# Supplementary Note: Side-chain changes at the interface between a three-helix minibinder and a nucleotidyltransferase-domain protein

## The site and the starting design

The target was the polymerase beta nucleotidyltransferase domain-containing protein from Thermodesulforhabdus norvegica. The site posed a mixed chemical problem. Its helices presented a greasy surface built from Phe51, Phe52, Leu55, Leu59 and Phe60, which calls for hydrophobic cover. Close by lay acidic residues, among them Asp38, Asp67 and Glu73, together with the basic Lys53 and Lys75. A binder therefore had to bury the aromatic patch without leaving the charges at its rim badly matched.

Target sequence: MDKERGLQAAIDILKERGAKRIVLFGSTAKGTHGRHSDIDLACEGIPPAQFFKVLGELLFTTGESIDLVDMREVKGTLRRRIEREGVLLYETK

The 63-residue binder met this surface mainly through its helices 1 and 3. Helix 1 ran past Phe60, Leu59 and Asp67, and helix 3 covered Pro48, Phe52 and Lys53.

Starting binder sequence: FYAFVARQLIKNFRGYVGRVLNPKDVARDSPGEIREKINTVELARGSLIDELEKLLALAKANQ

Structure prediction before any mutation:
């Protein structure tokens, strides 16, 4: 699956699993190239008890290298970077 | 394919724990706050183990 289709599929899964907000960050968000680049996603709304079940679904369904971060657990420099560089992909109204 | 998924899950979990139990934050946390973070990590670990067991079952089924 190409990275664009994989990203769209990941967004769809996250929404279905209850994510309230999805932000793309990292190298993919900045448009930097890289053969071994991850899709870096931050989300809100997925509880810890479900988090790795959801990530497993993302990885298995897309076949892409996805790194998923729970914004509730992000602080300091990483939080500021996501807020500054991140591209908002989805947010509930 | 299953090894790829397992590696990515484990890598992400290591980062998850590092963020929840960040030493800078823990140094300032009350005992109650530390207990909450331990509970969060335990719940996340449970979801990881469940998912890894599913991957193992799928790998065996597709031998």
């Amino acid at each position: 699956m190409d990275k664009e289709r994989g990203l769209q599929a990941a967004i769809d899964i996250l929404k279905e699993r209850g994510a309230k907000r999805i932000v793309l960050f990292g190298s993919t968000a900045k448009g930097t190239h890289g053969r071994h680049s991850d899709i870096d996603l931050a989300c809100e709304g997925i509880p810890p008890a479900q988090f790795f079940k959801v990530l497993g679904e993302l990885l298995f369904t897309t076949g892409e290298s996805i790194d998923l971060v729970d914004m509730r657990e992000v602080k300091g420099t990483l939080r500021r970077r996501i807020e500054r560089e991140g591209v908002l992909l989805y947010e509930t109204k | 394919f299953y090894a790829f998924v397992a590696r990515q899950l484990i890598k992400n979990f290591r980062g998850y724990v590092g963020r929840v139990l960040n030493p800078k934050d823990v140094a300032r946390d009350s005992p109650g706050e530390i207990r909450e973070k331990i509970n969060t990590v335990e719940l996340a670990r449970g979801s990881l183990i469940d998912e890894l067991e599913k991957l193992l079952a799928l790998a065996k089924a597709n031998q």

All structures and all effects on binding described here were predicted by computation; nothing was measured in the laboratory. Each variant was compared with the incumbent, the best design up to that point.

## The Pro48–Ala49 loop and the Asp67 strand

The first variant carried lysine in place of Leu43, on helix 3. It scored level with the starting design, which remained the incumbent. Leu43 had rested on the target's Pro48 and Ala49, and Lys43 touched the same two residues. The long aliphatic part of lysine probably replaced enough of leucine's contact to leave the prediction unchanged.

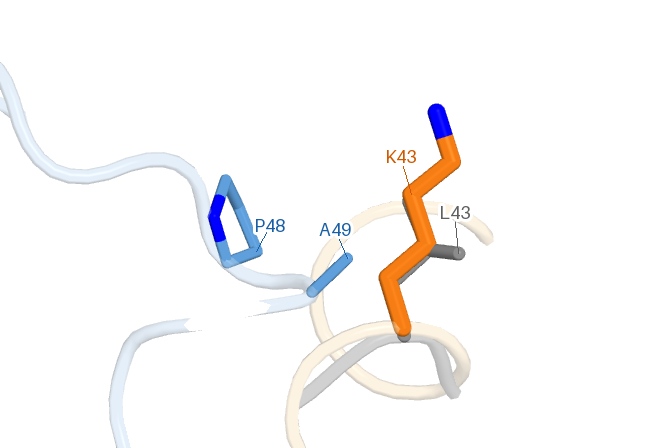
Lysine in place of Leu43, shown with the target's Pro48 and Ala49. The close-ups each come from a single predicted structure, whose polar contacts are dashed; only those that persist from model to model count as bonds in the text.

The next variant placed arginine in place of Gly15, on helix 1. It came out ahead in the prediction and became the incumbent. Glycine had made no lasting contact with the target, whereas Arg15 packed against the target's Asp67 and formed a salt bridge with it. Opposite charges offer a likely reason for the gain. Nearby, Asn12 exchanged its hydrogen bond to Asp67 for one to the backbone of Ile66, and the salt bridge from the binder's Asp25 to the target's Lys75 was lost.

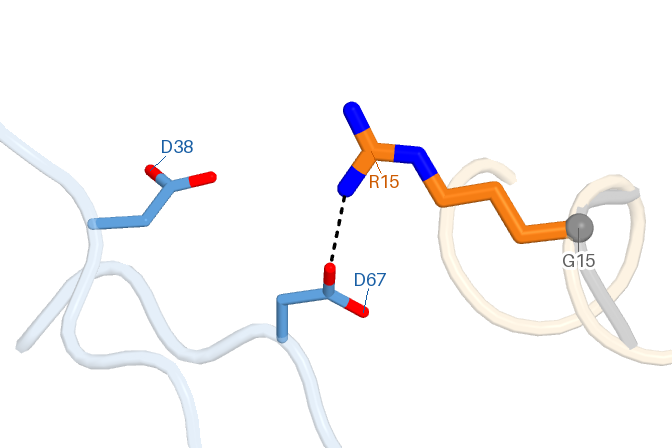
Arginine in place of Gly15, shown with the target's Asp38 and Asp67.

Two changes on helix 1 then came together: tyrosine in place of Gln8 and methionine in place of Val20. The pair scored below the incumbent, which was kept. Gln8 had packed on the target's Leu59 and Ser65 and hydrogen-bonded to Ser65; Tyr8 still packed on both but formed its hydrogen bond with Asp38 instead. Met20 stayed against Glu73, as valine had. The contacts do not show which change was responsible for the predicted loss.

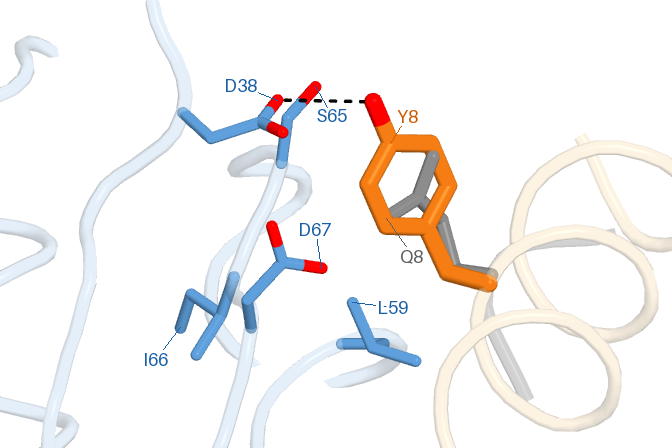
Tyrosine in place of Gln8, shown with the target's Asp38, Leu59, Ser65, Ile66 and Asp67.

## Around Phe52, Phe60 and Lys75

Methionine in place of Ser47, in the middle of helix 3, scored far below the incumbent and was not carried forward. Ser47 had hydrogen-bonded to the backbone of the target's Pro48 and Phe52 while packing on Ala49, Gln50 and Phe52. Met47 kept only the packing on Ala49 and Phe52. Methionine's side chain cannot replace serine's hydrogen bonds, which probably accounts for much of the predicted loss. Neighboring contacts from Tyr16, Thr40 and Leu43 to the same stretch of target also disappeared.

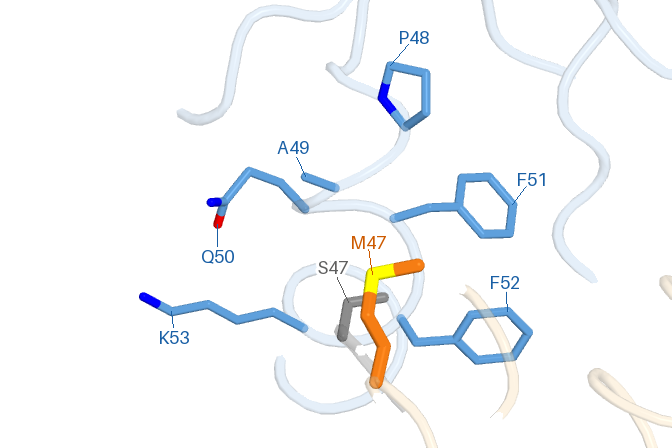
Methionine in place of Ser47, shown with the target's Pro48, Ala49, Gln50, Phe51, Phe52 and Lys53.

With methionine in place of Tyr2, near the start of helix 1, computed binding was essentially unchanged, and the incumbent stood. Both side chains packed on the target's Phe60. A flexible hydrophobic chain seemingly served here as well as an aromatic ring.

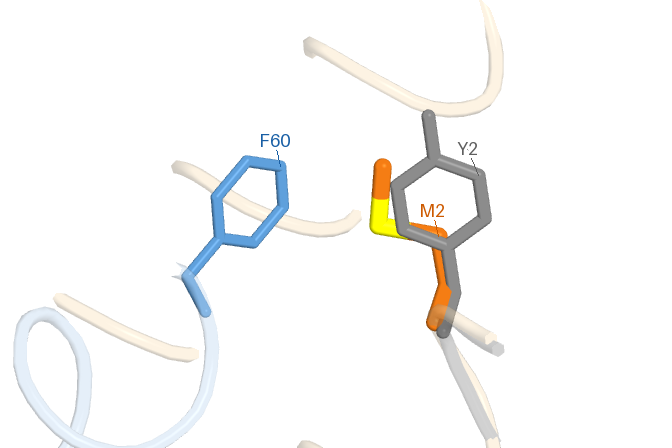
Methionine in place of Tyr2, shown with the target's Phe60.

Leucine in place of Lys37, on helix 3, was predicted to diminish binding, so the incumbent was retained. Lys37 had sat near the target's Lys75, a pairing of like charges whose removal might have been expected to help. Leu37 made no lasting contact of its own. Elsewhere, Ser47 lost its packing on Gln50, and the binder's Lys54 came close to the target's Lys53. These shifts do not clearly explain the result.

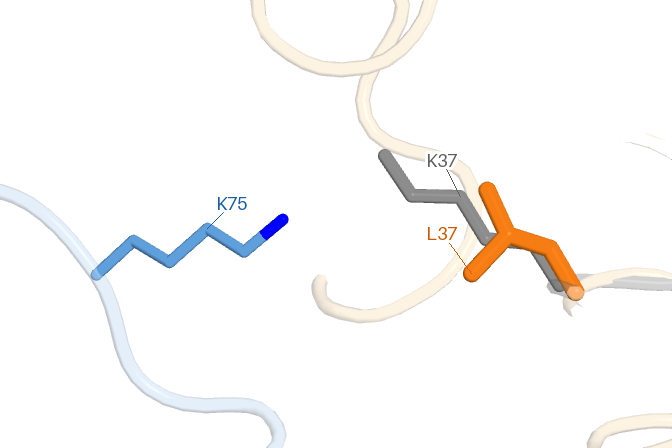
Leucine in place of Lys37, shown with the target's Lys75.

## Pro48–Ala49 again, and the helix at Gly56

Alanine in place of Leu43 left the computed score about where it was, and the incumbent did not change. Even this short side chain still touched the target's Pro48 and Ala49. Val5 lost its contact with Phe60, while Asp25 regained its salt bridge with Lys75. Side-chain size appeared to matter little at position 43.

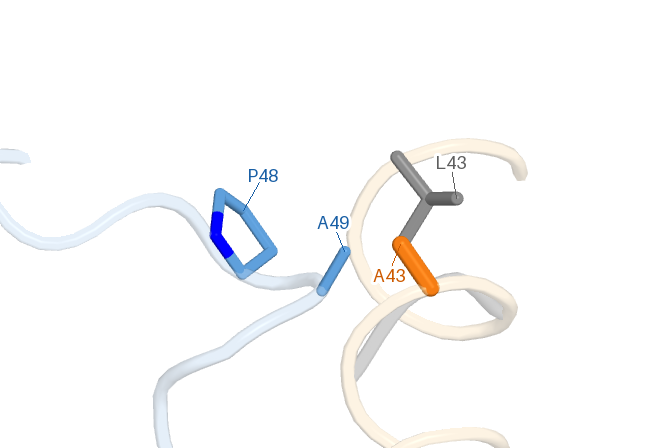
Alanine in place of Leu43, shown with the target's Pro48 and Ala49.

Glutamate in place of Leu43 also ranked level with the incumbent, which again stayed as it was. The acidic side chain kept the contacts with Pro48 and Ala49. Since lysine had likewise made no difference, the sign of the charge seemed as unimportant as the size.

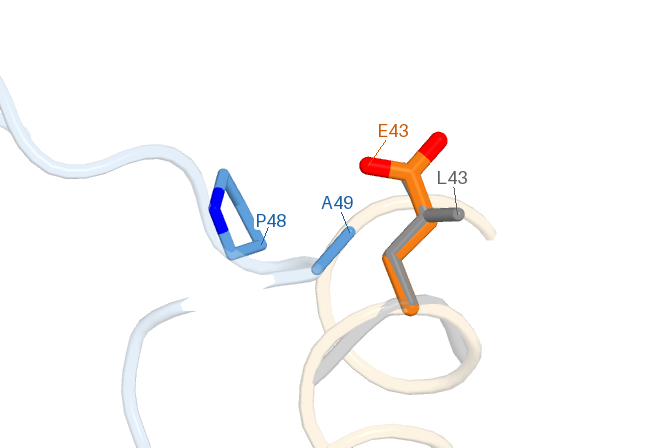
Glutamate in place of Leu43, shown with the target's Pro48 and Ala49.

Tyrosine in place of Glu51, on helix 3, was predicted to boost binding, and this variant became the incumbent. Glu51 had merely packed on the target's Gly56. Tyr51 kept that contact, added packing on Lys53, and hydrogen-bonded to the backbone of Gly56. A large aromatic side chain with a polar hydroxyl can do both jobs, a plausible source of the gain. On helix 1, Leu9 now reached Gly56, and Lys11 and Asn12 both engaged Asp67; Arg15 kept its salt bridge there but lost its packing.

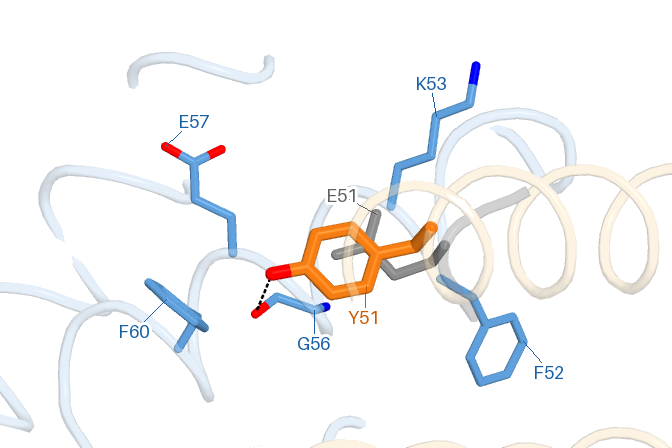
Tyrosine in place of Glu51, shown with the target's Phe52, Lys53, Gly56, Glu57 and Phe60.

## Glu73, Ser65 and the outer face of helix 1

Histidine in place of Val20, on helix 1, came out behind in the prediction, and the incumbent was kept. Val20 had packed on the target's Glu73. His20 did the same and added a hydrogen bond to it. The extra polar contact did not bring a better score, and the listed contacts do not reveal why.

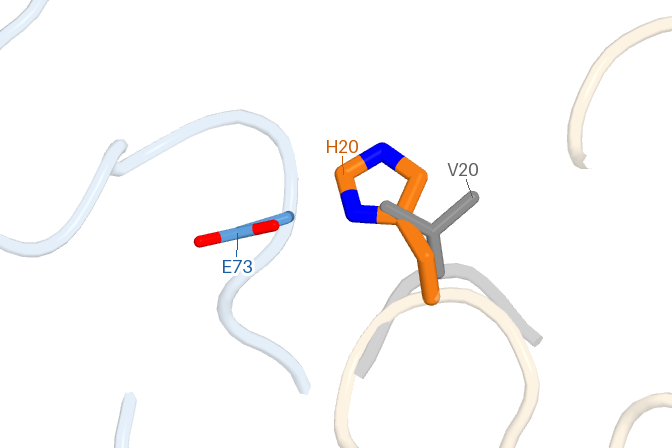
Histidine in place of Val20, shown with the target's Glu73.

Glutamate in place of Gln8 was then combined with lysine in place of Leu43. The pair scored about the same as the incumbent, which was not replaced. Glu8 kept the packing on Leu59 and Ser65 and the hydrogen bond to Ser65, though it now lay near the like-charged Asp38. Lys43 again covered Pro48 and Ala49. Farther along helix 1, Lys11 and Asn12 lost their polar contacts with Asp67, while Arg15 packed on it once more. Retention of the Ser65 contact may have helped offset the poorer charge match.

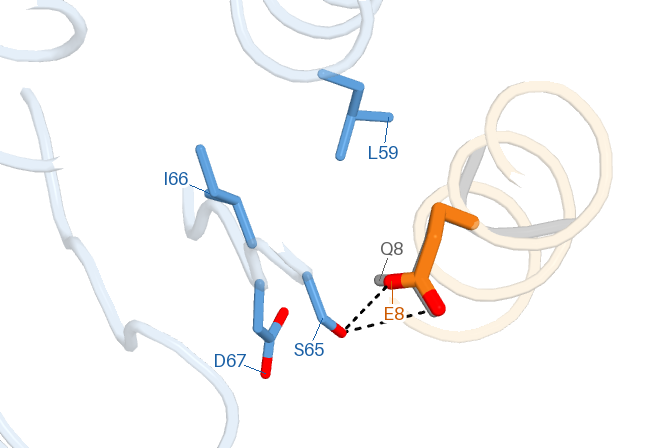
Glutamate in place of Gln8, shown with the target's Leu59, Ser65, Ile66 and Asp67.

The following variant had proline in place of Phe1, in the loop before helix 1, and asparagine in place of Arg19, on helix 1. Its score rose above the incumbent's, and both changes were carried forward. Phe1 had packed on the target's Phe60 and Gly63, but Pro1 made no lasting contact. Arg19 had packed on Val69, Glu73 and Val74, whereas Asn19 only grazed Glu73. Asn12 also gave up its hydrogen bond to the backbone of Ile66, and Asp25 its salt bridge with Lys75. The contacts therefore do not account for the predicted gain, nor can it be assigned to either change.

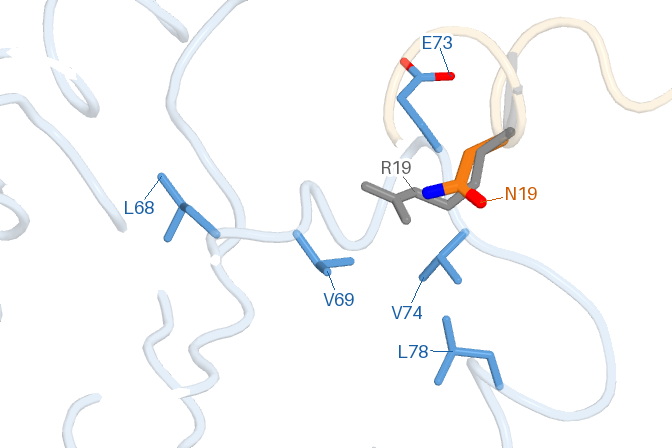
Asparagine in place of Arg19, shown with the target's Leu68, Val69, Glu73, Val74 and Leu78.

## Phe52 and the middle of helix 3

Tyrosine in place of Val20 was joined by aspartate in place of Ser47. Computed binding went down sharply, and the incumbent remained in place. Tyr20 kept to Glu73 and also reached Pro48. Asp47 packed on Phe52 and Lys53 but made neither of serine's hydrogen bonds to the backbone of Pro48 and Phe52. Tyr51 gained hydrogen bonds to the backbone of Lys53 and Glu57, though these did not rescue the score. Loss of the serine bonds is a likely contributor, but the pair leaves the two effects unseparated.

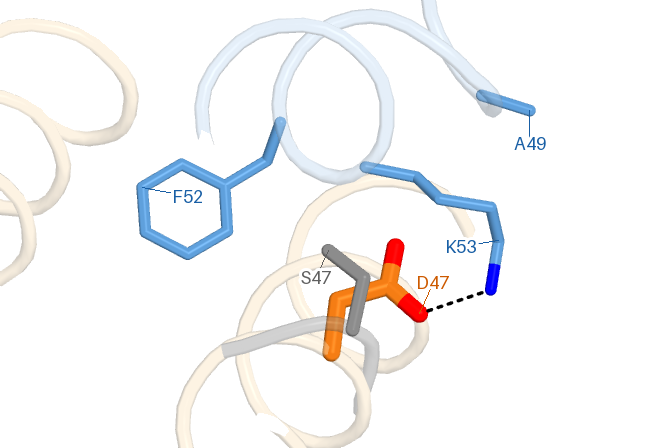
Aspartate in place of Ser47, with the earlier binder laid onto the new pose, shown with the target's Ala49, Phe52 and Lys53.

Leucine in place of Val20 came together with glutamate in place of Leu48, on helix 3. This variant scored below the incumbent and was set aside. Leu20 still packed on Glu73, and Glu48 still touched Phe52, as Leu48 had. A charged group is a poorer partner than leucine for an aromatic ring, so position 48 may have contributed, but the pair does not prove it.

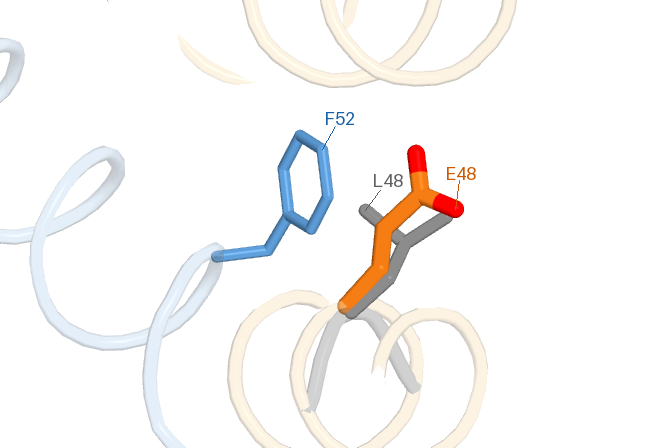
Glutamate in place of Leu48, shown with the target's Phe52.

## The Phe60 end and the aromatic floor

Asparagine in place of Phe4, on helix 1, was paired with proline in place of Leu55, on helix 3. The pair fell far behind in the prediction, and the incumbent held. Phe4 had packed on the target's Gly63, Glu64 and Ser65, and Leu55 on Phe60; neither replacement made a lasting contact. Gln8 gained contacts with Ser65 and the backbone of Ile66, evidently without compensating. The loss of two hydrophobic side chains probably mattered, although their shares cannot be told apart.

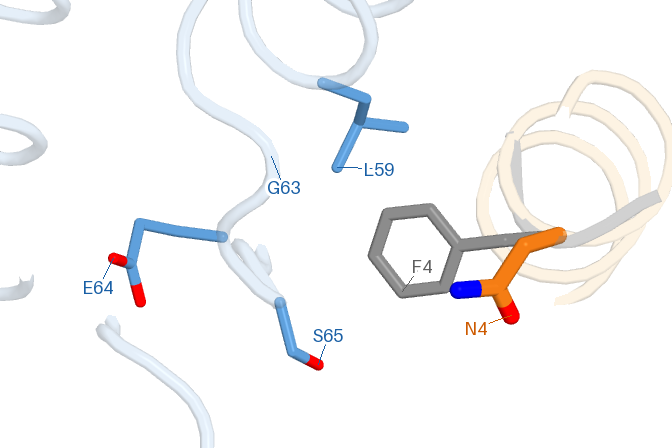
Asparagine in place of Phe4, shown with the target's Leu59, Gly63, Glu64 and Ser65.

Phenylalanine in place of Leu9, on helix 1, was predicted to diminish binding, leaving the incumbent unchanged. Leu9 had packed on the target's Leu55, Gly56 and Leu59. Phe9 kept all three and added Phe52, but Tyr2 and Val5 both lost their contacts with Phe60. The larger ring may have fitted less well among its neighbors.

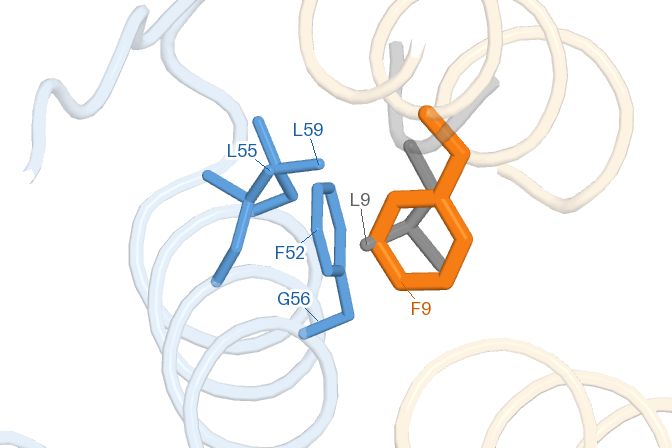
Phenylalanine in place of Leu9, shown with the target's Phe52, Leu55, Gly56 and Leu59.

Leucine in place of Val5, on helix 1, was combined with tryptophan in place of Tyr51. The variant scored far below the incumbent and was not adopted. Leu5 preserved the packing on Leu59 and Phe60. Trp51 still touched Gly56 and gained Glu57 and Phe60, but lost Lys53 and the hydrogen bond to the backbone of Gly56. Tyr2 and Leu55 also came away from Phe60. The missing tyrosine hydroxyl is a possible reason, with the caveat that both positions had changed.

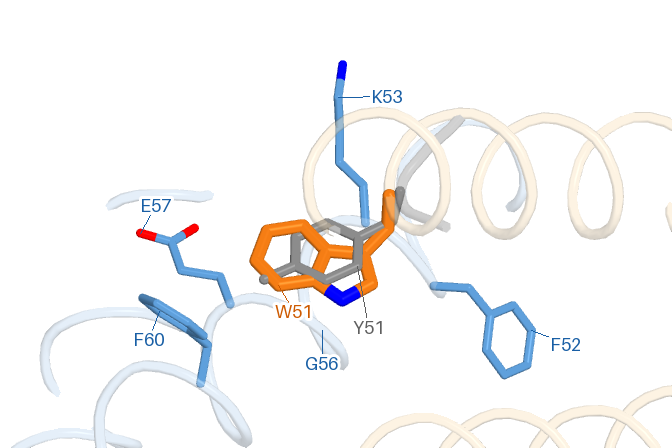
Tryptophan in place of Tyr51, shown with the target's Phe52, Lys53, Gly56, Glu57 and Phe60.

Valine in place of Phe13, on helix 1, came out behind in the prediction, so the incumbent was retained. Both residues packed on the target's Phe52. Asn19 gained packing on Glu73, and Asp25 a salt bridge with Lys75, yet the score still fell. Valine is smaller and lacks an aromatic ring, so it probably gave Phe52 poorer cover.

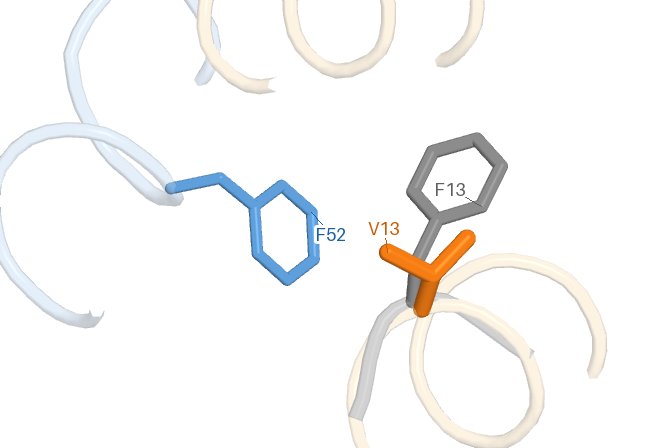
Valine in place of Phe13, shown with the target's Phe52.

## The final interface

The overall best design was the variant that introduced Pro1 and Asn19, which also carried Arg15 and Tyr51 from earlier rounds. Its computed score was far above that of the starting design.

Final binder sequence: PYAFVARQLIKNFRRYVGNVLNPKDVARDSPGEIREKINTVELARGSLIDYLEKLLALAKANQ

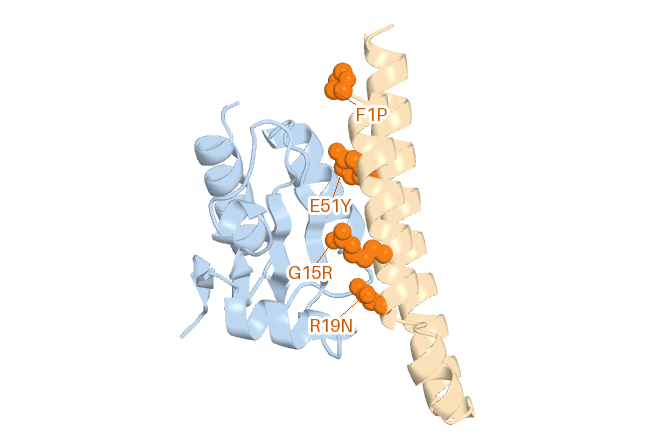
The whole final complex, with the target in pale blue, the binder in pale orange, and the side chains that differ from the start as orange spheres.

## What this target wants from a binder

The predictions favored a hydrophobic core with a few well-placed polar contacts. On helix 1, Phe13 was preferred to valine against the target's Phe52, and Leu9 to the bulkier phenylalanine beside Leu55, Gly56 and Leu59. Phe4 and Leu55 appeared worth keeping, as did Leu48 over Phe52, though each was tested only alongside another change. Position 2 accepted either tyrosine or methionine against Phe60.

Among the polar positions, Ser47 stood out. Methionine alone was strongly disfavored there, and aspartate did badly as part of a pair, which points to a small side chain able to hydrogen-bond to the backbone of Pro48 and Phe52. Position 15 favored a basic residue facing Asp67. Position 51 favored tyrosine over glutamate, and tryptophan fared poorly in combination with another change.

Other positions taught less. Leucine, lysine, alanine and glutamate were nearly interchangeable at position 43. At position 8, glutamate was tolerated within a pair, while tyrosine belonged to a pair that lost ground. No replacement for Val20 came out ahead, but only histidine was tested alone. Lys37 was better kept than changed to leucine, for reasons the contacts do not show, and the benefit of Pro1 and Asn19 remains a joint one.

The predictions therefore advise against removing the hydrogen bonds of Ser47, trimming the aromatic cover over Phe52, or assuming that an added contact means a better binder: the histidine at position 20 and the phenylalanine at position 9 each gained one and still scored lower.